Reading the interface between a nanobody and an oxidase-family protein

The surface this nanobody covers is mostly helical, with a nonpolar stretch bordered by acidic side chains and a strand alongside. It belongs to a pyridoxamine 5'-phosphate oxidase family protein from Actinomycetota.

Target sequence: MPPAPTLVAEATRRSGVVWVGSPTAAPTLVWHLWHDDAVYVVCGGSEQSLPALGPTATVTVRSKSGSRVVDWAASVHRVEPGTERWVEVAPLLAAARLNAADAAGLIARWATSSTVLRLSPTGVV

Starting nanobody: EVQLVESGGGLVQAGGSLRLSCVASGITLELAVLAWYRQPPGNERDWVATIFGDLPFYADSVKGRFTVSRDNAKNTLYLQMNSLEPEDTATYYCWDIKNNIWGQGTLVTVSS

This is the structural model for those sequences.
């Protein structure tokens, strides 16, 4: 799998939050994990809200001053509970979440009540 | 300053066992989230195992054969590898997720 462009990877990794939107959903600010050349987001249930994106999305990274650094296009895939990808990523997401004191409980709740999405870069917009 | 140092790699025959160590300094291991990754020759790094507190997670390819654990008194993370196969040949790295710090790796070679 080819690596993400350097600007996409650097900008996205350095920011704790990104804006995620799609043709059917207005941009929403979310916290995320940058891992293995993709953005991971856990949403729904008691977690942050993110409207359904469909199969594609646009990720916008902004600087601390609010300036747009990069917009990048993504393919959107759900990470299903119980898959190897889930088992790798869920504890990483838990570690990235502020105030995550009970990882086992949190990950279990995500499996039943939330959605984990993988947003893989497909190009710079 | 956070540092992670892996050791315990070497040459072992298929079916054998090996225990890797990752000695941490600059962090309290008890509260850390640590992972083992491996990089086979000429390939990308693959996830092996993670420990979050006392909660272990394993890749499918190693489940039942590898055990991740820690010794808080020694500030050391362990990877016990049993029933080794040639496909387990790789440089093994430990990773402190919160600080994004990797060790320098330890080479494991499994011969047939």
């Amino acid at each position: 799998m080819p690596p993400a462009p350097t600007l996409v990877a650097e900008a996205t990794r350095r920011s704790g939050v990104v804006w995620v939107g799609s043709p059917t959903a207005a941009p929403t600010l979310v916290w995320h994990l940058w891992h293995d050349d993709a953005v991971y987001v856990v949403c729904g249930g008691s977690e942050q809200s993110l409207p359904a994106l469909g199969p594609t999305a646009t990720v916008t990274v902004r600087s601390k001053s609010g300036s747009r650094v990069v917009d990048w296009a993504a393919s959107v895939h759900r990470v299903e509970p119980g898959t190897e990808r889930w088992v790798e990523v869920a504890p990483l997401l838990a570690a990235a979440r502020l105030n995550a004191a009970d990882a086992a409980g949190l990950i279990a709740r995500w499996a039943t009540s939330s959605t984990v999405l993988r947003l893989s870069p497909t190009g710079v917009v | 300053e956070v540092q992670l140092v892996e050791s315990g790699g070497g040459l072992v025959q298929a079916g054998g066992s090996l225990r890797l160590s990752c000695v941490a300094s600059g962090i309290t291991l008890e509260l850390a989230v640590l992972a083992w990754y491996r990089q086979p020759p000429g390939n990308e790094r693959d996830w092996v195992a993670t420990i979050f507190g006392d909660l272990p997670f394993y890749a499918d390819s190693v489940k039942g054969r590898f055990t991740v654990s820690r010794d808080n008194a020694k500030n050391t993370l362990y990877l016990q590898m049993n029933s080794l196969e040639p496909e387990d040949t790789a440089t093994y790295y430990c990773w402190d997720i919160k600080n994004n710090i990797w060790g320098q790796g330890t080479l494991v070679t499994v011969s047939s």

Residues are numbered sequentially along each chain, not by an antibody scheme. Every structure here is a model, and every effect on binding is judged from a predicted interface rather than measured.

At the start, the binder's CDR2 lays Phe52, Leu55 and Phe57 over target helices between Val87 and Ile107. From CDR3, Trp95 and Ile97 meet target Leu92, while Val33 of CDR1 touches target Ala95. The framework contributes Tyr37, Trp47 and Asp60, around target His35, Glu84, Val87 and Glu88. Each variant is made from, and compared with, the best design so far, called the template.

1. Under Leu55→Gln, in CDR2, predicted binding to the target is worse. Leucine rests against target Ala104. Glutamine keeps that contact and adds a hydrogen bond to the alanine's backbone, but binder Phe57 loses touch with target Val87. A new hydrogen bond need not be a net gain, since a polar group must shed water to form it.

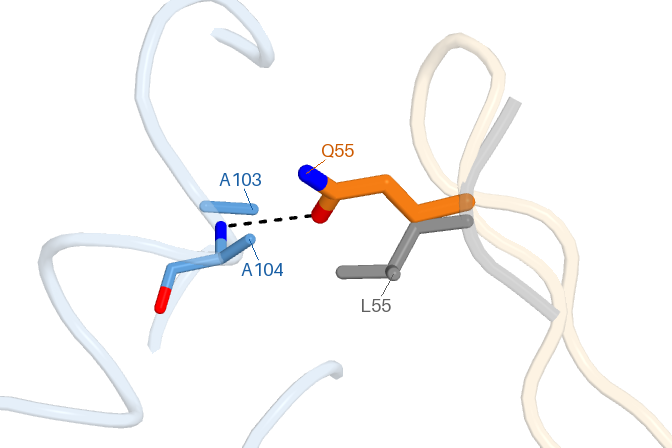
Leu55→Gln beside target Ala103 and Ala104, with the old side chain gray, the new one orange and target residues blue. Only one of the repeated predictions is pictured each time, with dashes for its possible hydrogen bonds; only those that persist from model to model count as bonds in the text.

2. Binding after Thr50→Ala, also in CDR2, is predicted to be much weaker. Threonine only grazes target Pro91, yet with alanine the binder cannot be placed reliably. So faint a contact does not explain this; threonine may support the surrounding binder side chains.

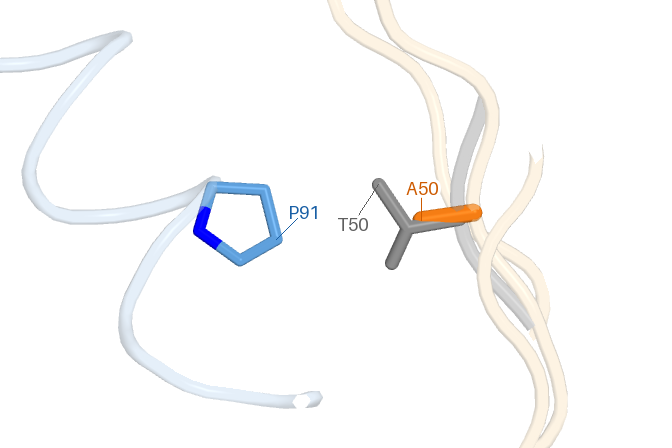
Thr50→Ala near target Pro91, laid onto the template's pose.

3. The Leu55→Tyr variant, set against the template, is a far weaker binder in the model. Leucine's contact with target Ala104 gives way to an uncertain docking arrangement, leaving no new contacts to interpret. Perhaps this spot suits a compact aliphatic group better than a rigid ring with a polar tip.

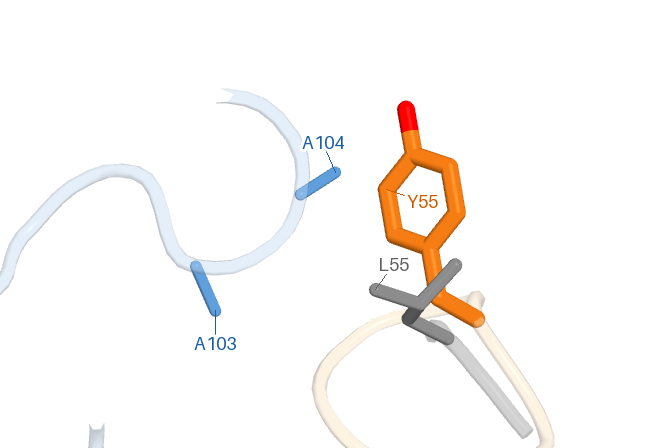
Leu55→Tyr near target Ala103 and Ala104, laid onto the template's pose.

4. Consider Ile97→Tyr, in CDR3. Relative to the template, predicted affinity is greatly raised. Isoleucine reaches only target Leu92, whereas tyrosine lies against Leu33, Leu92 and Ala95 and hydrogen-bonds to the Leu92 backbone. Binder Val33 gives up its contact with Ala95, but the longer side chain seems to cover this nonpolar patch more fully. This variant becomes the template.

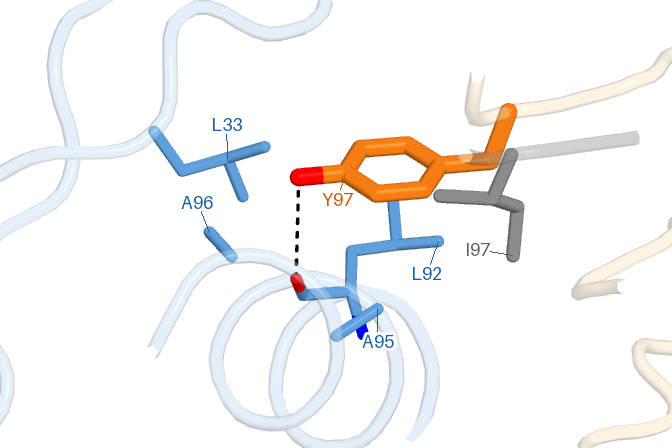
Ile97→Tyr among target Leu33, Leu92, Ala95 and Ala96.

5. Under Asn100→Tyr, in CDR3, computed binding is essentially unaffected. Asparagine hardly reaches target Arg13, and tyrosine settles against it, while binder Phe52 loses target Ala94. The gain and loss may cancel, or this outlying contact may be worth little. The template keeps Asn100.

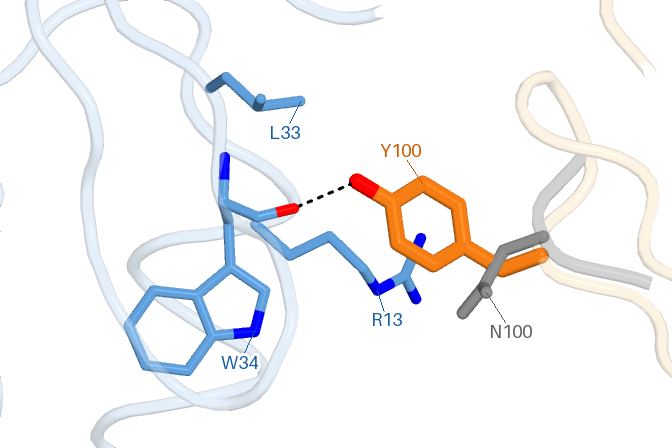
Asn100→Tyr with target Arg13, Leu33 and Trp34.

6. Binding after Ala59→Arg, in CDR2, is predicted to be stronger. Alanine only brushes target Glu84; arginine lies along it and forms a salt bridge. The positive charge may be especially welcome because binder Asp60 sits close to that same negative glutamate. The template now carries both Arg59 and Tyr97.

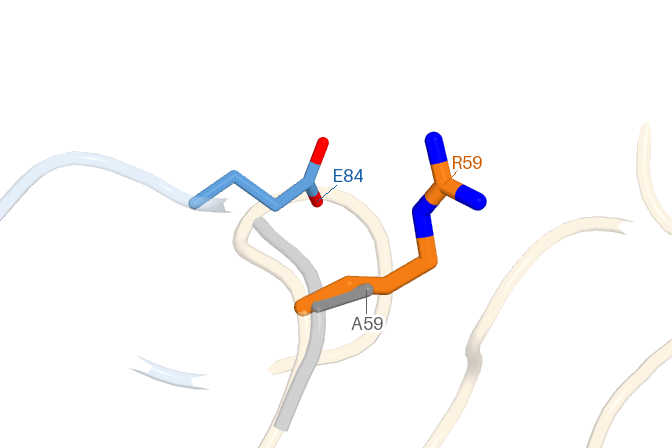
Ala59→Arg beside target Glu84.

7. The Trp95→Phe variant, altered in CDR3, is modelled as a much weaker binder than the template. Tryptophan bridges target His35 and Leu92, but phenylalanine holds no lasting contact with the target. Binder Tyr97 also loses its hydrogen bond to Leu92 and its contact with Ala95. The larger ring system probably both fills this space and steadies its neighbor.

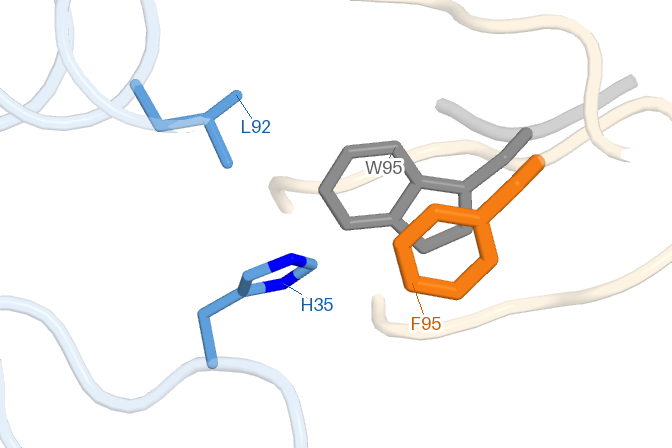
Trp95→Phe with target His35 and Leu92.

8. Consider Phe52→Ile, in CDR2. The affinity expected of this binder is sharply lowered. Phenylalanine spreads across target Pro91, Ala94, Ala95 and Ala103, of which isoleucine retains only Pro91. Elsewhere, binder Trp47 leaves target Glu84, Phe57 leaves Val87, and Tyr97 loses its hydrogen bond. Being hydrophobic is apparently not enough: these small target side chains seem to need a broad, flat partner.

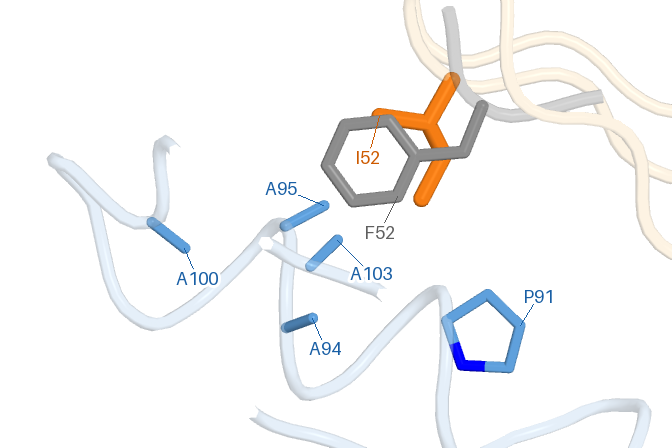
Phe52→Ile against target Pro91, Ala94, Ala95 and Ala103.

9. Under Tyr97→Ile, which restores the original residue with Arg59 now present, modelled binding is worse. Isoleucine again touches only target Leu92, giving up Leu33, Ala95 and the backbone hydrogen bond. Binder Val33 regains Ala95, evidently without making up the difference. Tyr97 stays, its advantage holding in both backgrounds.

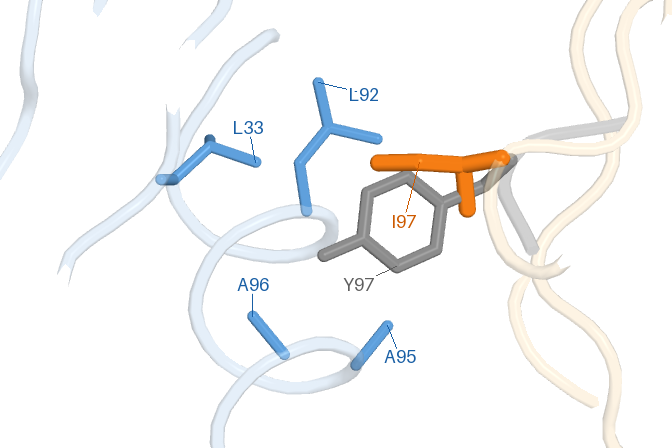
Tyr97→Ile among target Leu33, Leu92, Ala95 and Ala96.

10. Binding after Thr50→Arg is computed to be far weaker. In place of threonine's light touch on target Pro91, the model finds no dependable arrangement of the complex. A long, charged side chain may be hard to accommodate here. Since alanine also fares badly, threonine's particular size and shape probably matter.

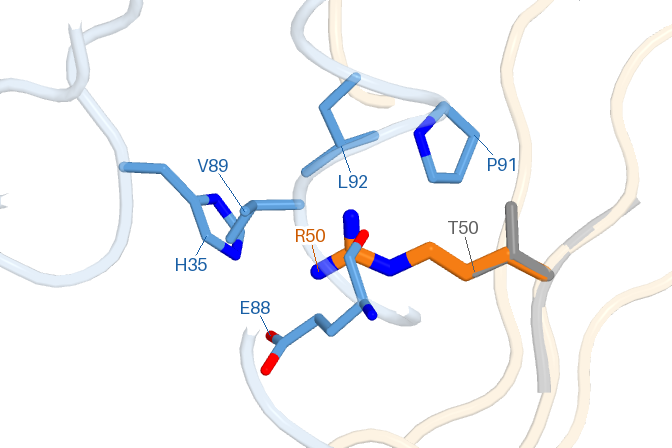
Thr50→Arg near target His35, Glu88, Pro91 and Leu92, laid onto the template's pose.

11. The Tyr97→Glu variant, set against the template, is predicted to bind the target much more weakly. Tyrosine covers target Leu33, Leu92 and Ala95, whereas glutamate leaves the binder's position unresolved. A likely reason is the cost of pressing a carboxylate onto a nonpolar patch, on a face that already carries negative charge.

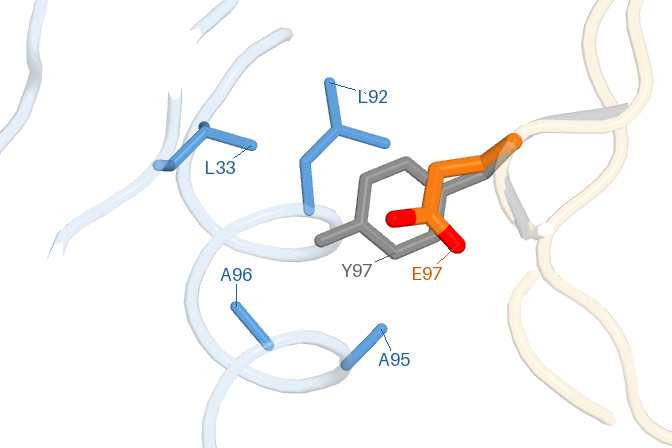
Tyr97→Glu near target Leu33, Leu92 and Ala95, laid onto the template's pose.

12. Consider Arg59→Lys. Relative to the template, predicted affinity is neither appreciably raised nor lowered. Lysine reproduces both the packing and the salt bridge with target Glu84. Nearby, binder Tyr37 gains packing against target Glu88, Asp46 comes near the like-charged Glu84, and Asp60 loses its backbone hydrogen bond. A positive charge on a long arm seems to be what counts. Arg59 is retained.

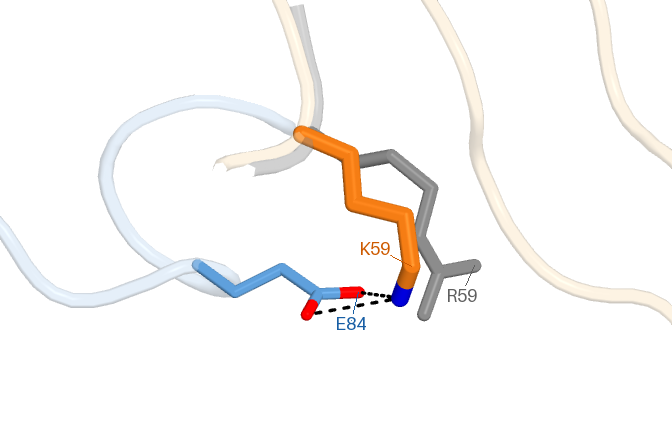
Arg59→Lys beside target Glu84.

13. Under Phe52→Glu, predicted binding is far worse. The ring that covers target Pro91, Ala94, Ala95 and Ala103 is gone, and no convincing complex emerges. Those side chains offer nothing to pair with a charge, and glutamate, like isoleucine, lacks the flat face that appears to suit them.

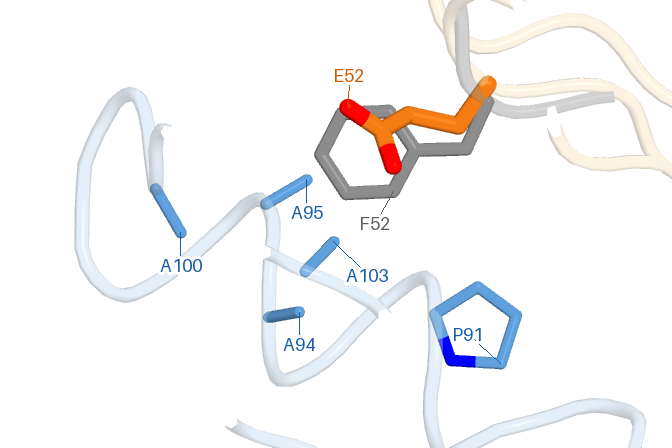
Phe52→Glu near target Pro91, Ala94, Ala95 and Ala103, laid onto the template's pose.

14. Binding after Phe57→Leu, in CDR2, is expected to be much weaker. Phenylalanine spans target Val87, Pro91 and Ile107, and leucine falls short of Ile107. Binder Leu55 also slips off target Ala104, and Trp47 off Glu84, although Asp60 now leans on that glutamate. The ring's reach may keep CDR2 seated across both helices.

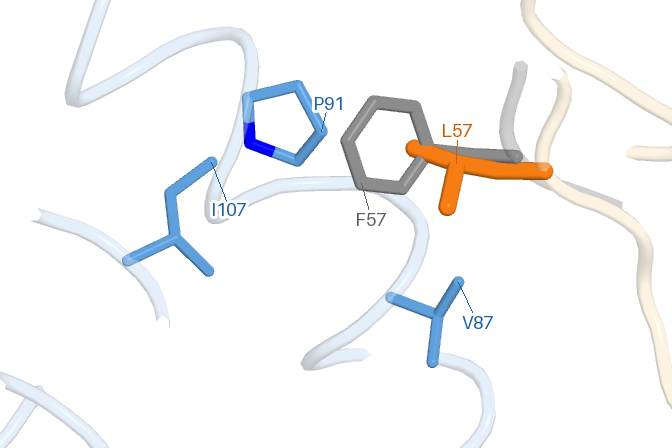
Phe57→Leu with target Val87, Pro91 and Ile107.

15. The Tyr58→Arg variant, another CDR2 change, is a roughly equivalent binder to the template in the model. Both residues only skim target Val87. Although it lies between Phe57 and Arg59, this side chain probably points away from the interface, so its chemistry matters little. Tyr58 remains.

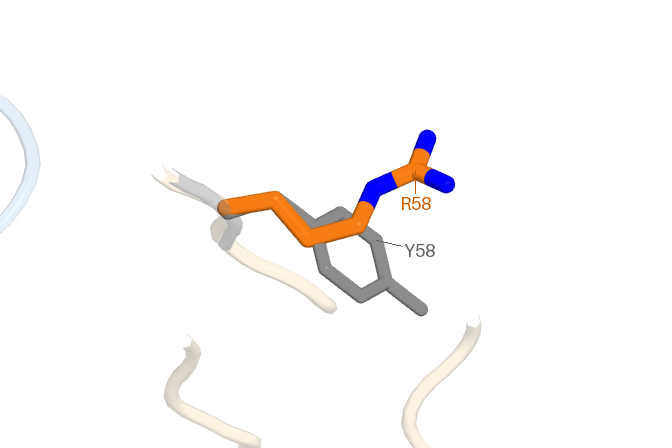
Tyr58→Arg, with no target residue close enough to be drawn.

16. Consider Leu55→Trp. Compared with the template, computed affinity is lowered. Tryptophan keeps leucine's contact with target Ala104 and adds Ala103, so the contacts do not account for the decline. Nor does bulk alone, as the smaller tyrosine suffers a steeper drop. Leucine, which stays, may simply fit this spot best.

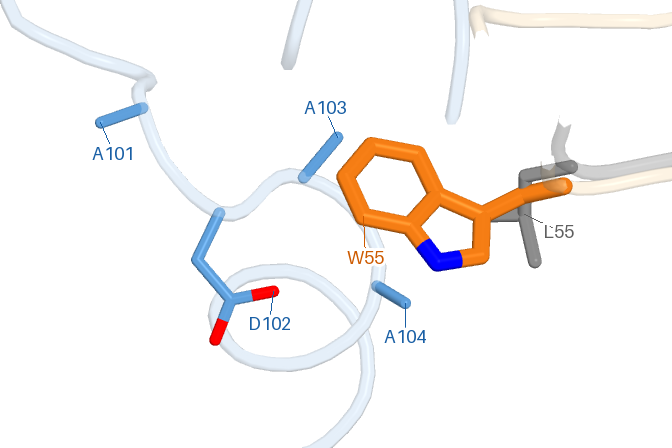
Leu55→Trp beside target Ala101, Asp102, Ala103 and Ala104.

17. Under Tyr97→Lys, predicted binding is about the same. Lysine touches target Leu92 and Ala95 but lacks tyrosine's Leu33 contact and backbone hydrogen bond, so neither appears essential. Its hydrocarbon stem plausibly supplies reach that isoleucine lacks, while its charge, unlike glutamate's, is tolerated. The template keeps Tyr97.

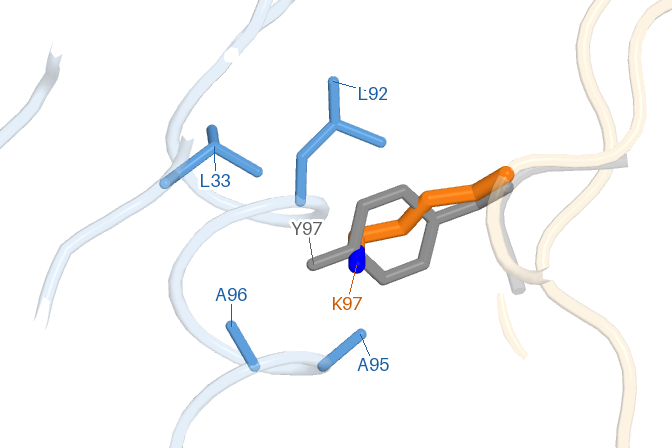
Tyr97→Lys among target Leu33, Leu92, Ala95 and Ala96.

The best design overall is variant 6, carrying Ile97→Tyr and Ala59→Arg. It is predicted to bind far better than the starting nanobody, and its interface is modelled with confidence.

Final nanobody: EVQLVESGGGLVQAGGSLRLSCVASGITLELAVLAWYRQPPGNERDWVATIFGDLPFYRDSVKGRFTVSRDNAKNTLYLQMNSLEPEDTATYYCWDYKNNIWGQGTLVTVSS

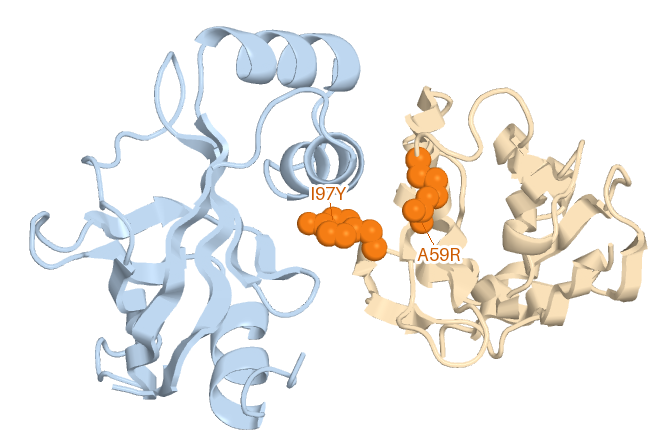
The whole final complex, with the target pale blue, the binder pale orange and the changed side chains, Arg59 and Tyr97, as orange spheres.

The predictions favor a binder that covers this target's nonpolar surface with large aromatic side chains. Binder Phe52 lies over target Pro91 and the nearby alanines, Phe57 spans Val87 to Ile107, and Trp95 joins His35 to Leu92. Position 97 needs a side chain that reaches both Leu92 and Ala95, which tyrosine and lysine do. At the acidic border, arginine or lysine at binder position 59 pairs with target Glu84. Framework Tyr37 hydrogen-bonds to target His35 and Glu88, and Trp47 lies against Glu84, Val87 and Glu88, though neither binder residue is varied here.

The models also favor keeping binder Thr50 and Leu55, despite their modest contacts, while positions 58 and 100 tolerate the changes tried. The predictions argue against shrinking the rings at 52, 57 and 95, placing glutamate at 52 or 97, or assuming that an extra contact will raise predicted affinity.